# Side-chain swaps in a minibinder against a flavodoxin-like protein

The target is a bacterial flavodoxin-like fold domain-containing protein.

Target sequence: MSNPLVIVAHPDLSQSRINAKWIAALRQEPSIAVDDLYGRYPDEVIDVQAEQQRLASHERIVLQFPFHWYNCPPLLKKWLDVVLEHGWAYGHGGDALKGKQLGIAVSTWSKPEDYRKDGRYGRTMDELTSPFEVTALRVGMRYLPGFFLNGVGDIDDQQLAANALAYRAHVQQGERASR

Starting minibinder sequence: SKKKKKKKKKKIIKKAKKLLKEAFKEGDKKKKKQAKALLKALVESGDEELVLAFLVLAQQNNALKYFSSVVAIFLSR

Here is the predicted structure of the unmutated complex.
Amino acid sequence: MSNPLVIVAHPDLSQSRINAKWIAALRQEPSIAVDDLYGRYPDEVIDVQAEQQRLASHERIVLQFPFHWYNCPPLLKKWLDVVLEHGWAYGHGGDALKGKQLGIAVSTWSKPEDYRKDGRYGRTMDELTSPFEVTALRVGMRYLPGFFLNGVGDIDDQQLAANALAYRAHVQQGERASR
Amino acid sequence: SKKKKKKKKKKIIKKAKKLLKEAFKEGDKKKKKQAKALLKALVESGDEELVLAFLVLAQQNNALKYFSSVVAIFLSR
């Protein structure tokens, strides 16, 4: 099946208004599979084969996480390190993900103007998340446009509802050649 | 025909993509007004597929906030 798979990596999901609203929107669409990484692995011991089987059954993978120190939460990093195994995801014979799509959905406290060349950080969200783009390249996946919500402390309910609807649509539609 | 309707939808999506880029990447104020009018027309037409495609494009142009009031109308249905 080519159903999208959204892997949610949030260490305290009950405290995240944005990520909770995003998950609620995704679950209104039965064709979207949602997997809670921290909920599945509270001891942080990842079942590599089970994760590889899950990835193999989907054509579009979206990693959903909050920005923690301009990166993903640590369990998602561990997941990448152990699941994208030599001889499976890359290297000799490692073509299991080739041709699939990879995207990220990232929420940040800092405002969108901070993530500009003339802003506080002098870096765009695309620049700061480029390791995920390189990961996609390395494993032969097509990299989707990122879905970024900056300034989560400033968004009101109407704006968040519009954002969550756009997020679900983004996950459903994908981009064959968005880059 | 179904084929003709699919081609019409693709043309509308291409128009929306160009319009949103001109409005929000190039800062064309007249195109911002035209982009909002296009979304209103899509919401009024009831074509959910086109509305959702527009919203994805608006997000890609960092412009979704500009349309939140129109989206609220869509969501109220």

All structures here are computed models, so every effect on binding is a prediction rather than a measurement.

Mutant 1. L52V is expected to weaken binding greatly. Leu52, in the binder's third helix, rests against the target's Leu165 and Ala169, whereas the valine mutant cannot be placed reliably on the target. Valine is shorter and branches close to the backbone, so it probably cannot reach as far into this nonpolar patch. The starting design remains the parent sequence, the design on which the next swap is made and against which it is judged.

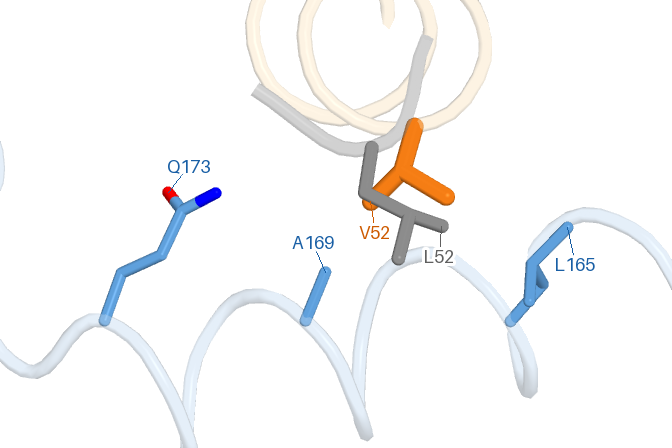
L52V is shown with the old side chain in gray, the new one in orange, and the target's Leu165, Ala169 and Gln173 in blue. Dashes in these pictures mark polar contacts in a single prediction; the description keeps to bonds found in a majority of the models.

Mutant 2. Owing to L55E, the modeled complex weakens sharply. Leu55, one turn further along the same binder helix, lies against the target's Leu165 and Ala166. With glutamate there, no dependable bound arrangement emerges. The likely cause is the cost of drawing a charged group out of water and setting it against side chains that offer neither a countercharge nor a hydrogen bond. Leu55 stays.

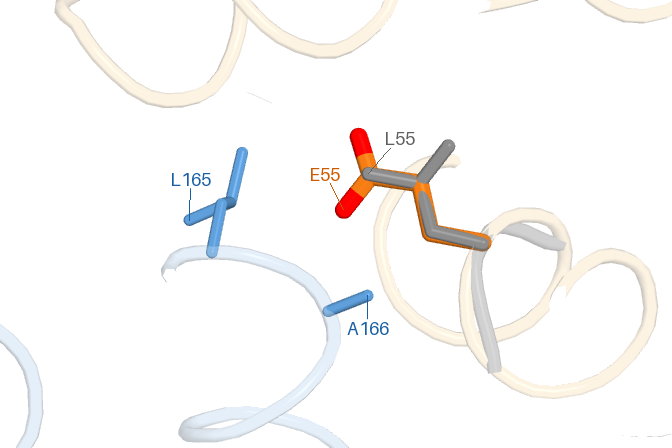
L55E is shown beside the target's Leu165 and Ala166, with the mutant laid onto the parent's pose.

Mutant 3. The L75Q variant is predicted to engage the target more strongly than the parent sequence does. Leu75, in the binder's fourth helix, contacts the target's Ala161 and Leu165. Glutamine keeps both contacts and adds a hydrogen bond to the backbone of Ala161. The gain plausibly comes from combining the two roles: the stem of the side chain covers nonpolar surface while its amide finds a polar partner. L75Q becomes part of the parent sequence.

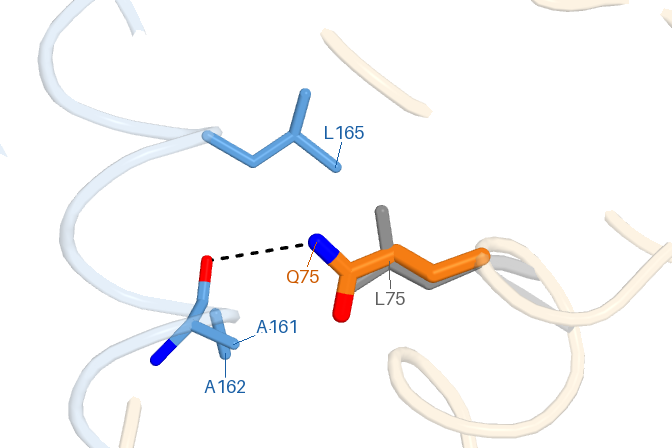
L75Q is shown with the target's Ala161, Ala162 and Leu165.

Mutant 4. A53G is expected to leave binding about as it is. Ala53, in the binder's third helix, only grazes the target's Gln173, and glycine does the same. The methyl group seems to contribute little to the interface, and glycine's tendency to loosen a helix brings no evident penalty here. The swap is not kept.

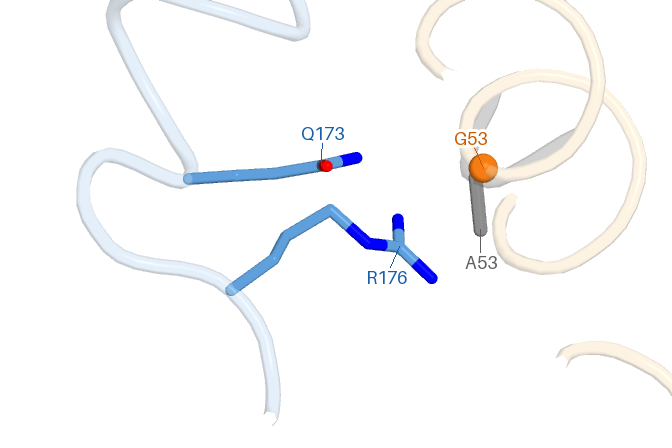
A53G is shown near the target's Gln173 and Arg176.

Mutant 5. With S68N, the predicted complex becomes much weaker. Ser68, in the binder's fourth helix, sits against the target's Gln159, but the asparagine mutant has no well-defined position on the target. Both side chains are polar, which points to size or shape as the difficulty: the larger amide may not fit where the helix closely approaches the target. The parent keeps Ser68.

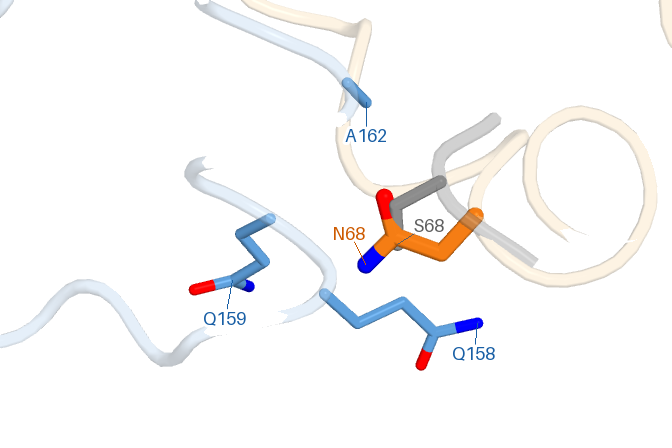
S68N is shown with the target's Gln158, Gln159 and Ala162.

Mutant 6. The K65E variant is predicted to bind less strongly than the parent. Lys65, also in the binder's fourth helix, lies along the target's Gln159. Glutamate preserves that contact and adds a hydrogen bond to the same residue, so the contacts alone do not explain the loss. Charge reversal may be responsible, since the target's sequence carries several aspartates just before Gln159. An added hydrogen bond does not guarantee a better design, and Lys65 is retained.

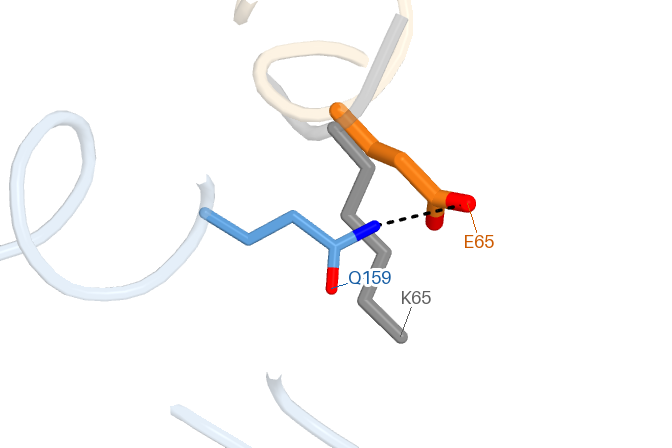
K65E is shown beside the target's Gln159.

Mutant 7. V56R is expected to weaken binding severely. Val56, in the binder's third helix, nestles against the target's Ala169 and His170. Arginine keeps these contacts, reaches Gln173, and forms hydrogen bonds to His170 and the backbone of Gly174. Meanwhile, the binder's Leu52 loses its contact with the target's Ala169. The long, charged side chain may gain its new partners by disturbing the neighboring nonpolar fit, a reading consistent with the sensitivity of Leu52 in mutant 1. The swap is discarded.

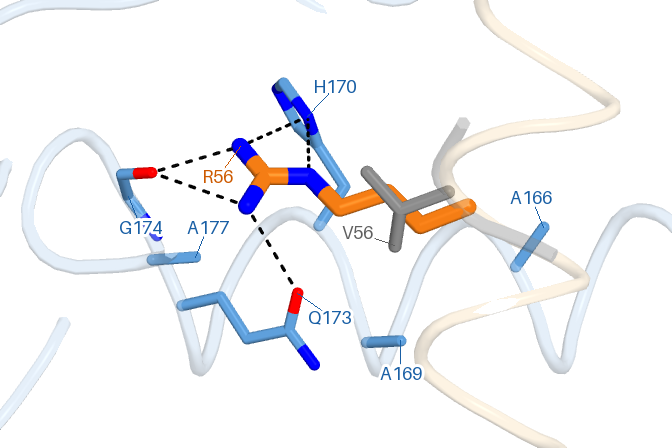
V56R is shown among target residues that include Ala169, His170, Gln173 and Gly174.

Mutant 8. Owing to Q59N, the modeled complex strengthens. Gln59, in the binder's third helix, contacts Phe147 on a target strand and forms a hydrogen bond to the backbone of Phe148. Asparagine, shorter by one methylene group, keeps the Phe147 contact but gives up the hydrogen bond. The contacts offer no direct reason for the gain, though a shorter amide may sit more comfortably beside the strand. Q59N joins L75Q in the parent sequence.

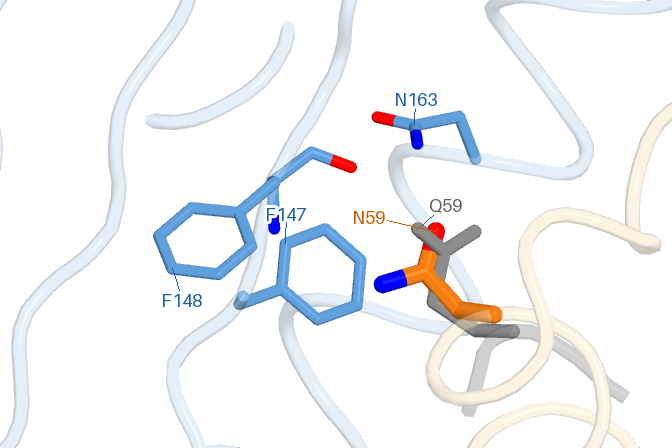
Q59N is shown with the target's Phe147, Phe148 and Asn163.

Mutant 9. The S68A variant is predicted to hold the target about as strongly as the parent does. Alanine maintains the serine's contact with the target's Gln159 and also meets Gln158. Taken with mutant 5, this suggests that binder position 68 needs a small side chain and can do without the hydroxyl group. With no clear gain, serine stays.

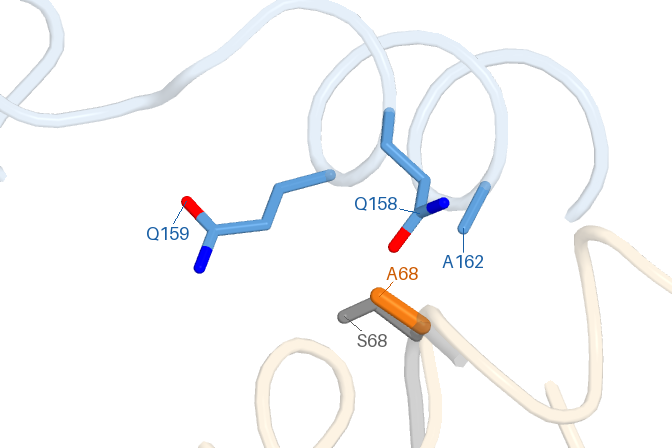
S68A is shown with the target's Gln158, Gln159 and Ala162.

Mutant 10. Q34E is expected to make little difference to binding. Gln34 lies in the binder's second helix, and neither it nor the glutamate makes lasting contact with the target. A negative charge appears to be tolerated this far from the interface. The parent is unchanged.

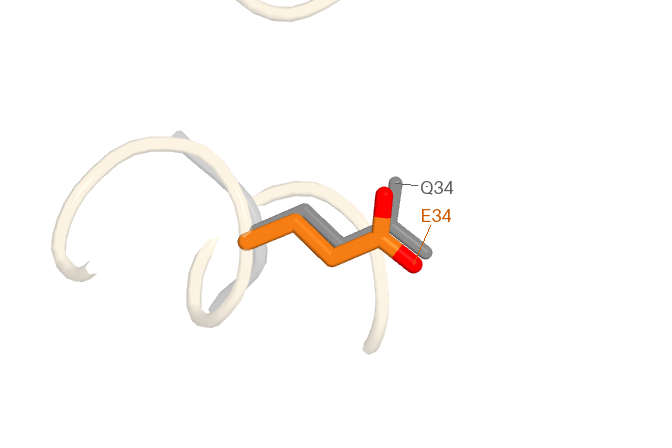
Q34E is shown with no target residue close enough to draw.

Mutant 11. After S69P, the modeled complex holds together much as before. Ser69, in the binder's fourth helix, just brushes the target's Gln158, as does proline. Proline often disrupts a helix because it cannot donate a backbone hydrogen bond, and the contacts do not reveal why it is tolerated here. The swap is not adopted.

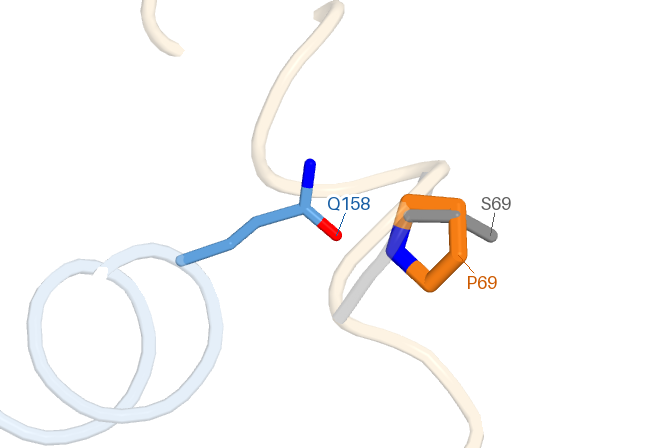
S69P is shown near the target's Gln158.

Mutant 12. The K14E variant has about the same predicted affinity as the parent. Position 14 is in the binder's first helix and stays clear of the target with either side chain. The charge reversal that is costly at position 65 seems harmless away from the interface. Lys14 remains.

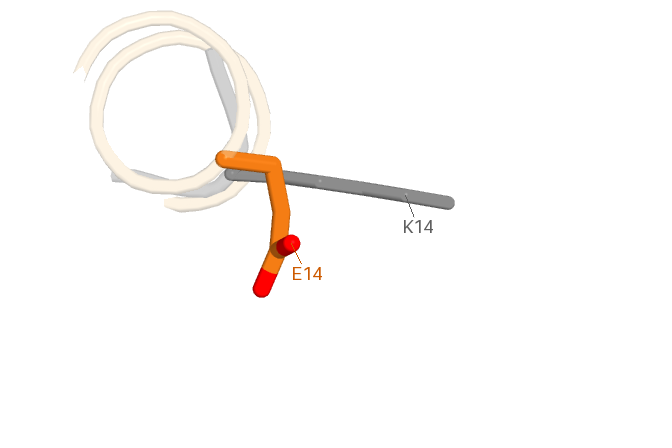
K14E is shown with no target residue within drawing range.

Mutant 13. K10E is expected to leave binding essentially unchanged. Lys10 belongs to a lysine-rich stretch of the binder's first helix, and neither lysine nor glutamate engages the target from there. Glutamate could ease repulsion among those lysines, but no benefit to binding is predicted, and the swap is set aside.

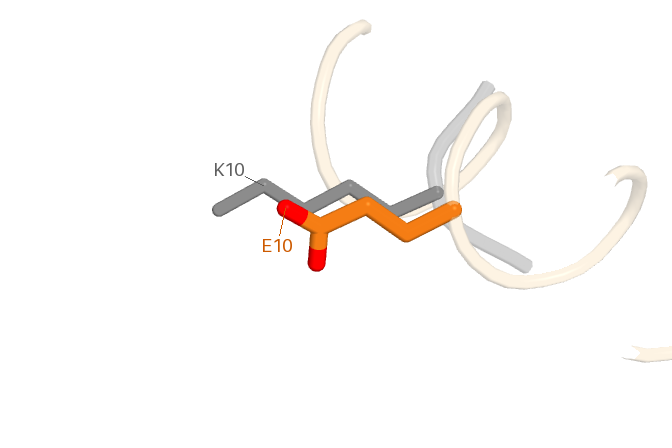
K10E is shown without target residues, none being nearby.

Mutant 14. With K25Q, the predicted complex keeps roughly its former strength. The swap removes a positive charge from the binder's first helix while leaving the position polar. Neither side chain has a steady partner on the target, which probably accounts for the lack of effect. The parent keeps Lys25.

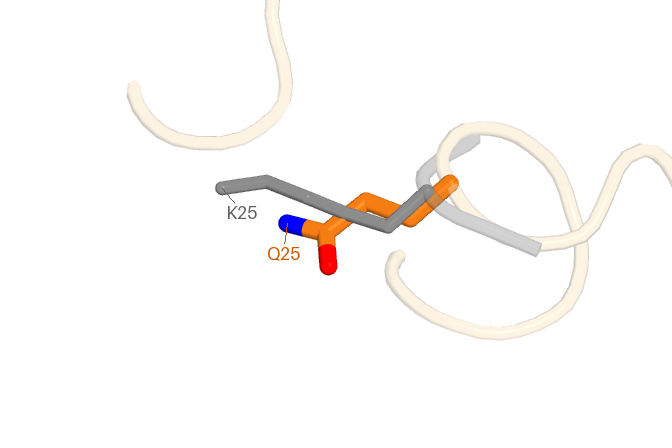
K25Q is shown with no target residue near enough to appear.

Mutant 15. The L55V variant is predicted to engage the target about as well as the parent does. Leu55 spans the target's Leu165 and Ala166, whereas the shorter valine reaches only Ala166. Set beside mutant 2, this suggests that nonpolar character matters more than length at position 55. The same swap is very costly at position 52, so neighboring leucines need not be equally replaceable. Leu55 is retained.

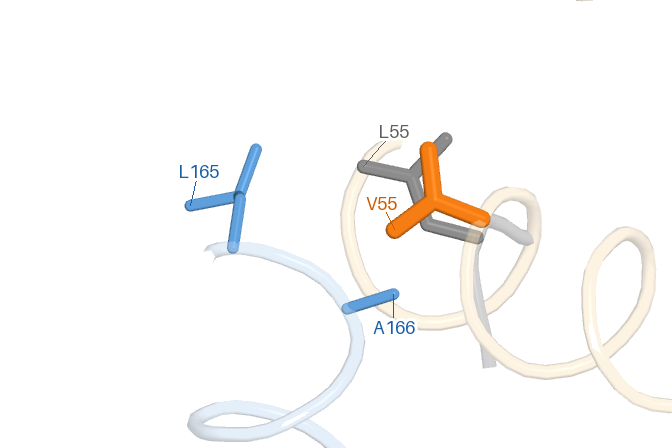
L55V is shown with the target's Leu165 and Ala166.

Mutant 16. E49I is expected to weaken binding. Glu49, in the binder's third helix, makes no persistent contact with the target, and neither does isoleucine, so the contacts leave the result unexplained. The swap might remove a long-range attraction to the target's Arg176, or unsettle the binder by exposing a hydrophobic side chain. Glu49 stays.

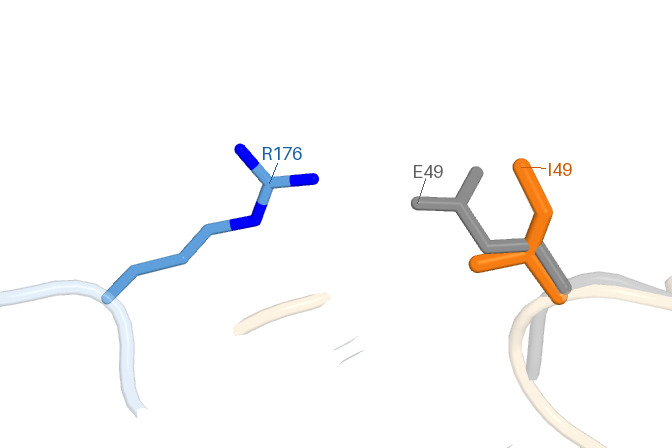
E49I is shown near the target's Arg176.

Mutant 17. Owing to N59I, the modeled complex weakens drastically. The binder's Asn59 rests against the target's Phe147, but with isoleucine no trustworthy bound pose is found. A hydrophobic residue might seem a natural partner for phenylalanine, yet both glutamine and asparagine fare far better. The site may favor a polar amide, or it may lack room for branching next to the backbone. Asn59 is kept.

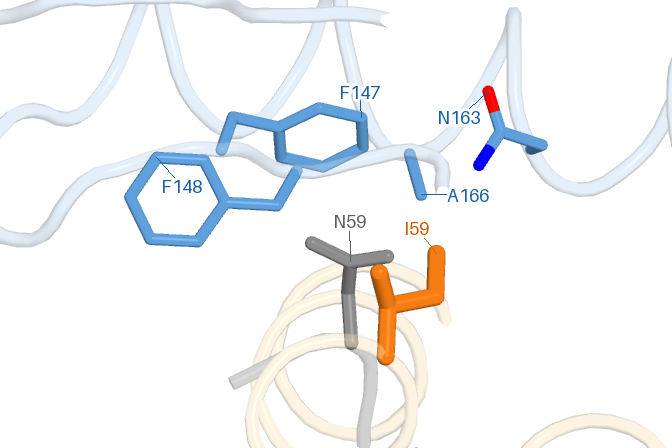
N59I is shown with the target's Phe147, Phe148, Asn163 and Ala166.

Mutant 18. The I13L variant is predicted to bind about as strongly as the parent. The swap exchanges one hydrophobic isomer for another in the binder's first helix, and neither makes sustained contact with the target. Such a conservative change probably leaves the fold undisturbed, and it is not carried forward.

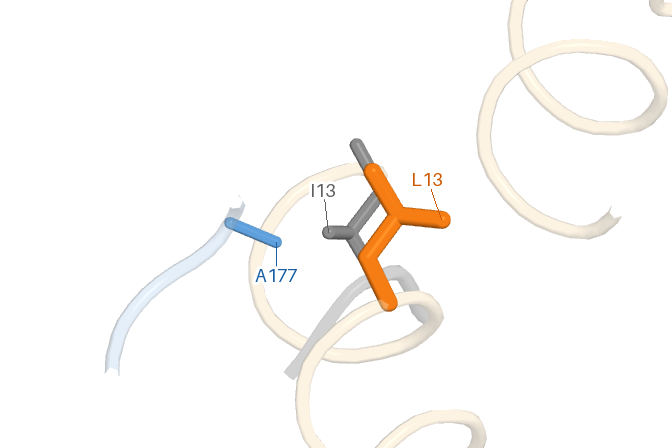
I13L is shown with the target's Ala177.

The best design overall carries Q59N and L75Q. It is predicted to bind far better than the starting design, and its interface is modeled with confidence.

Final minibinder sequence: SKKKKKKKKKKIIKKAKKLLKEAFKEGDKKKKKQAKALLKALVESGDEELVLAFLVLANQNNALKYFSSVVAIFQSR

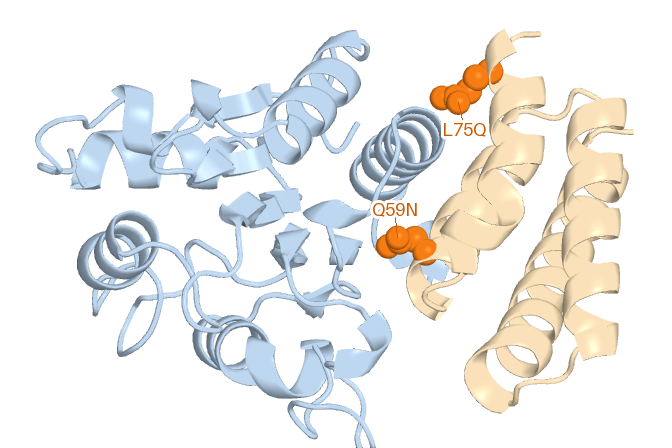
The final complex is shown with the target in pale blue, the binder in pale orange, and the side chains changed by Q59N and L75Q as orange spheres.

Against this target, the predictions favor a close, mostly nonpolar fit of the binder's third and fourth helices along the target's helical surface from Gln158 to His170. In the third helix, they favor leucine at position 52 against the target's Leu165 and Ala169, a nonpolar leucine or valine at 55 against Ala166, and a compact valine at 56 against Ala169 and His170. Position 59, facing the target's Phe147, does best with the short amide of asparagine.

In the fourth helix, the models favor lysine over glutamate at 65 and a small serine or alanine at 68, both beside the target's Gln159. At 75 they favor glutamine, which covers the target's Ala161 and Leu165 while hydrogen bonding to the Ala161 backbone. The binder's Leu64, Val71, Ala72 and Phe74 also meet the target, at Asn163, Ala162, Gln158 and Leu165 respectively, but their preferences remain untested.

The predictions argue against shortening Leu52, placing a charged side chain such as glutamate at 55 or arginine at 56, putting isoleucine at 59, or enlarging position 68. They also favor keeping Glu49, although it has no steady target contact. The swaps tried in the first two helices change little. New hydrogen bonds appear to help only when the surrounding fit and charge remain suitable.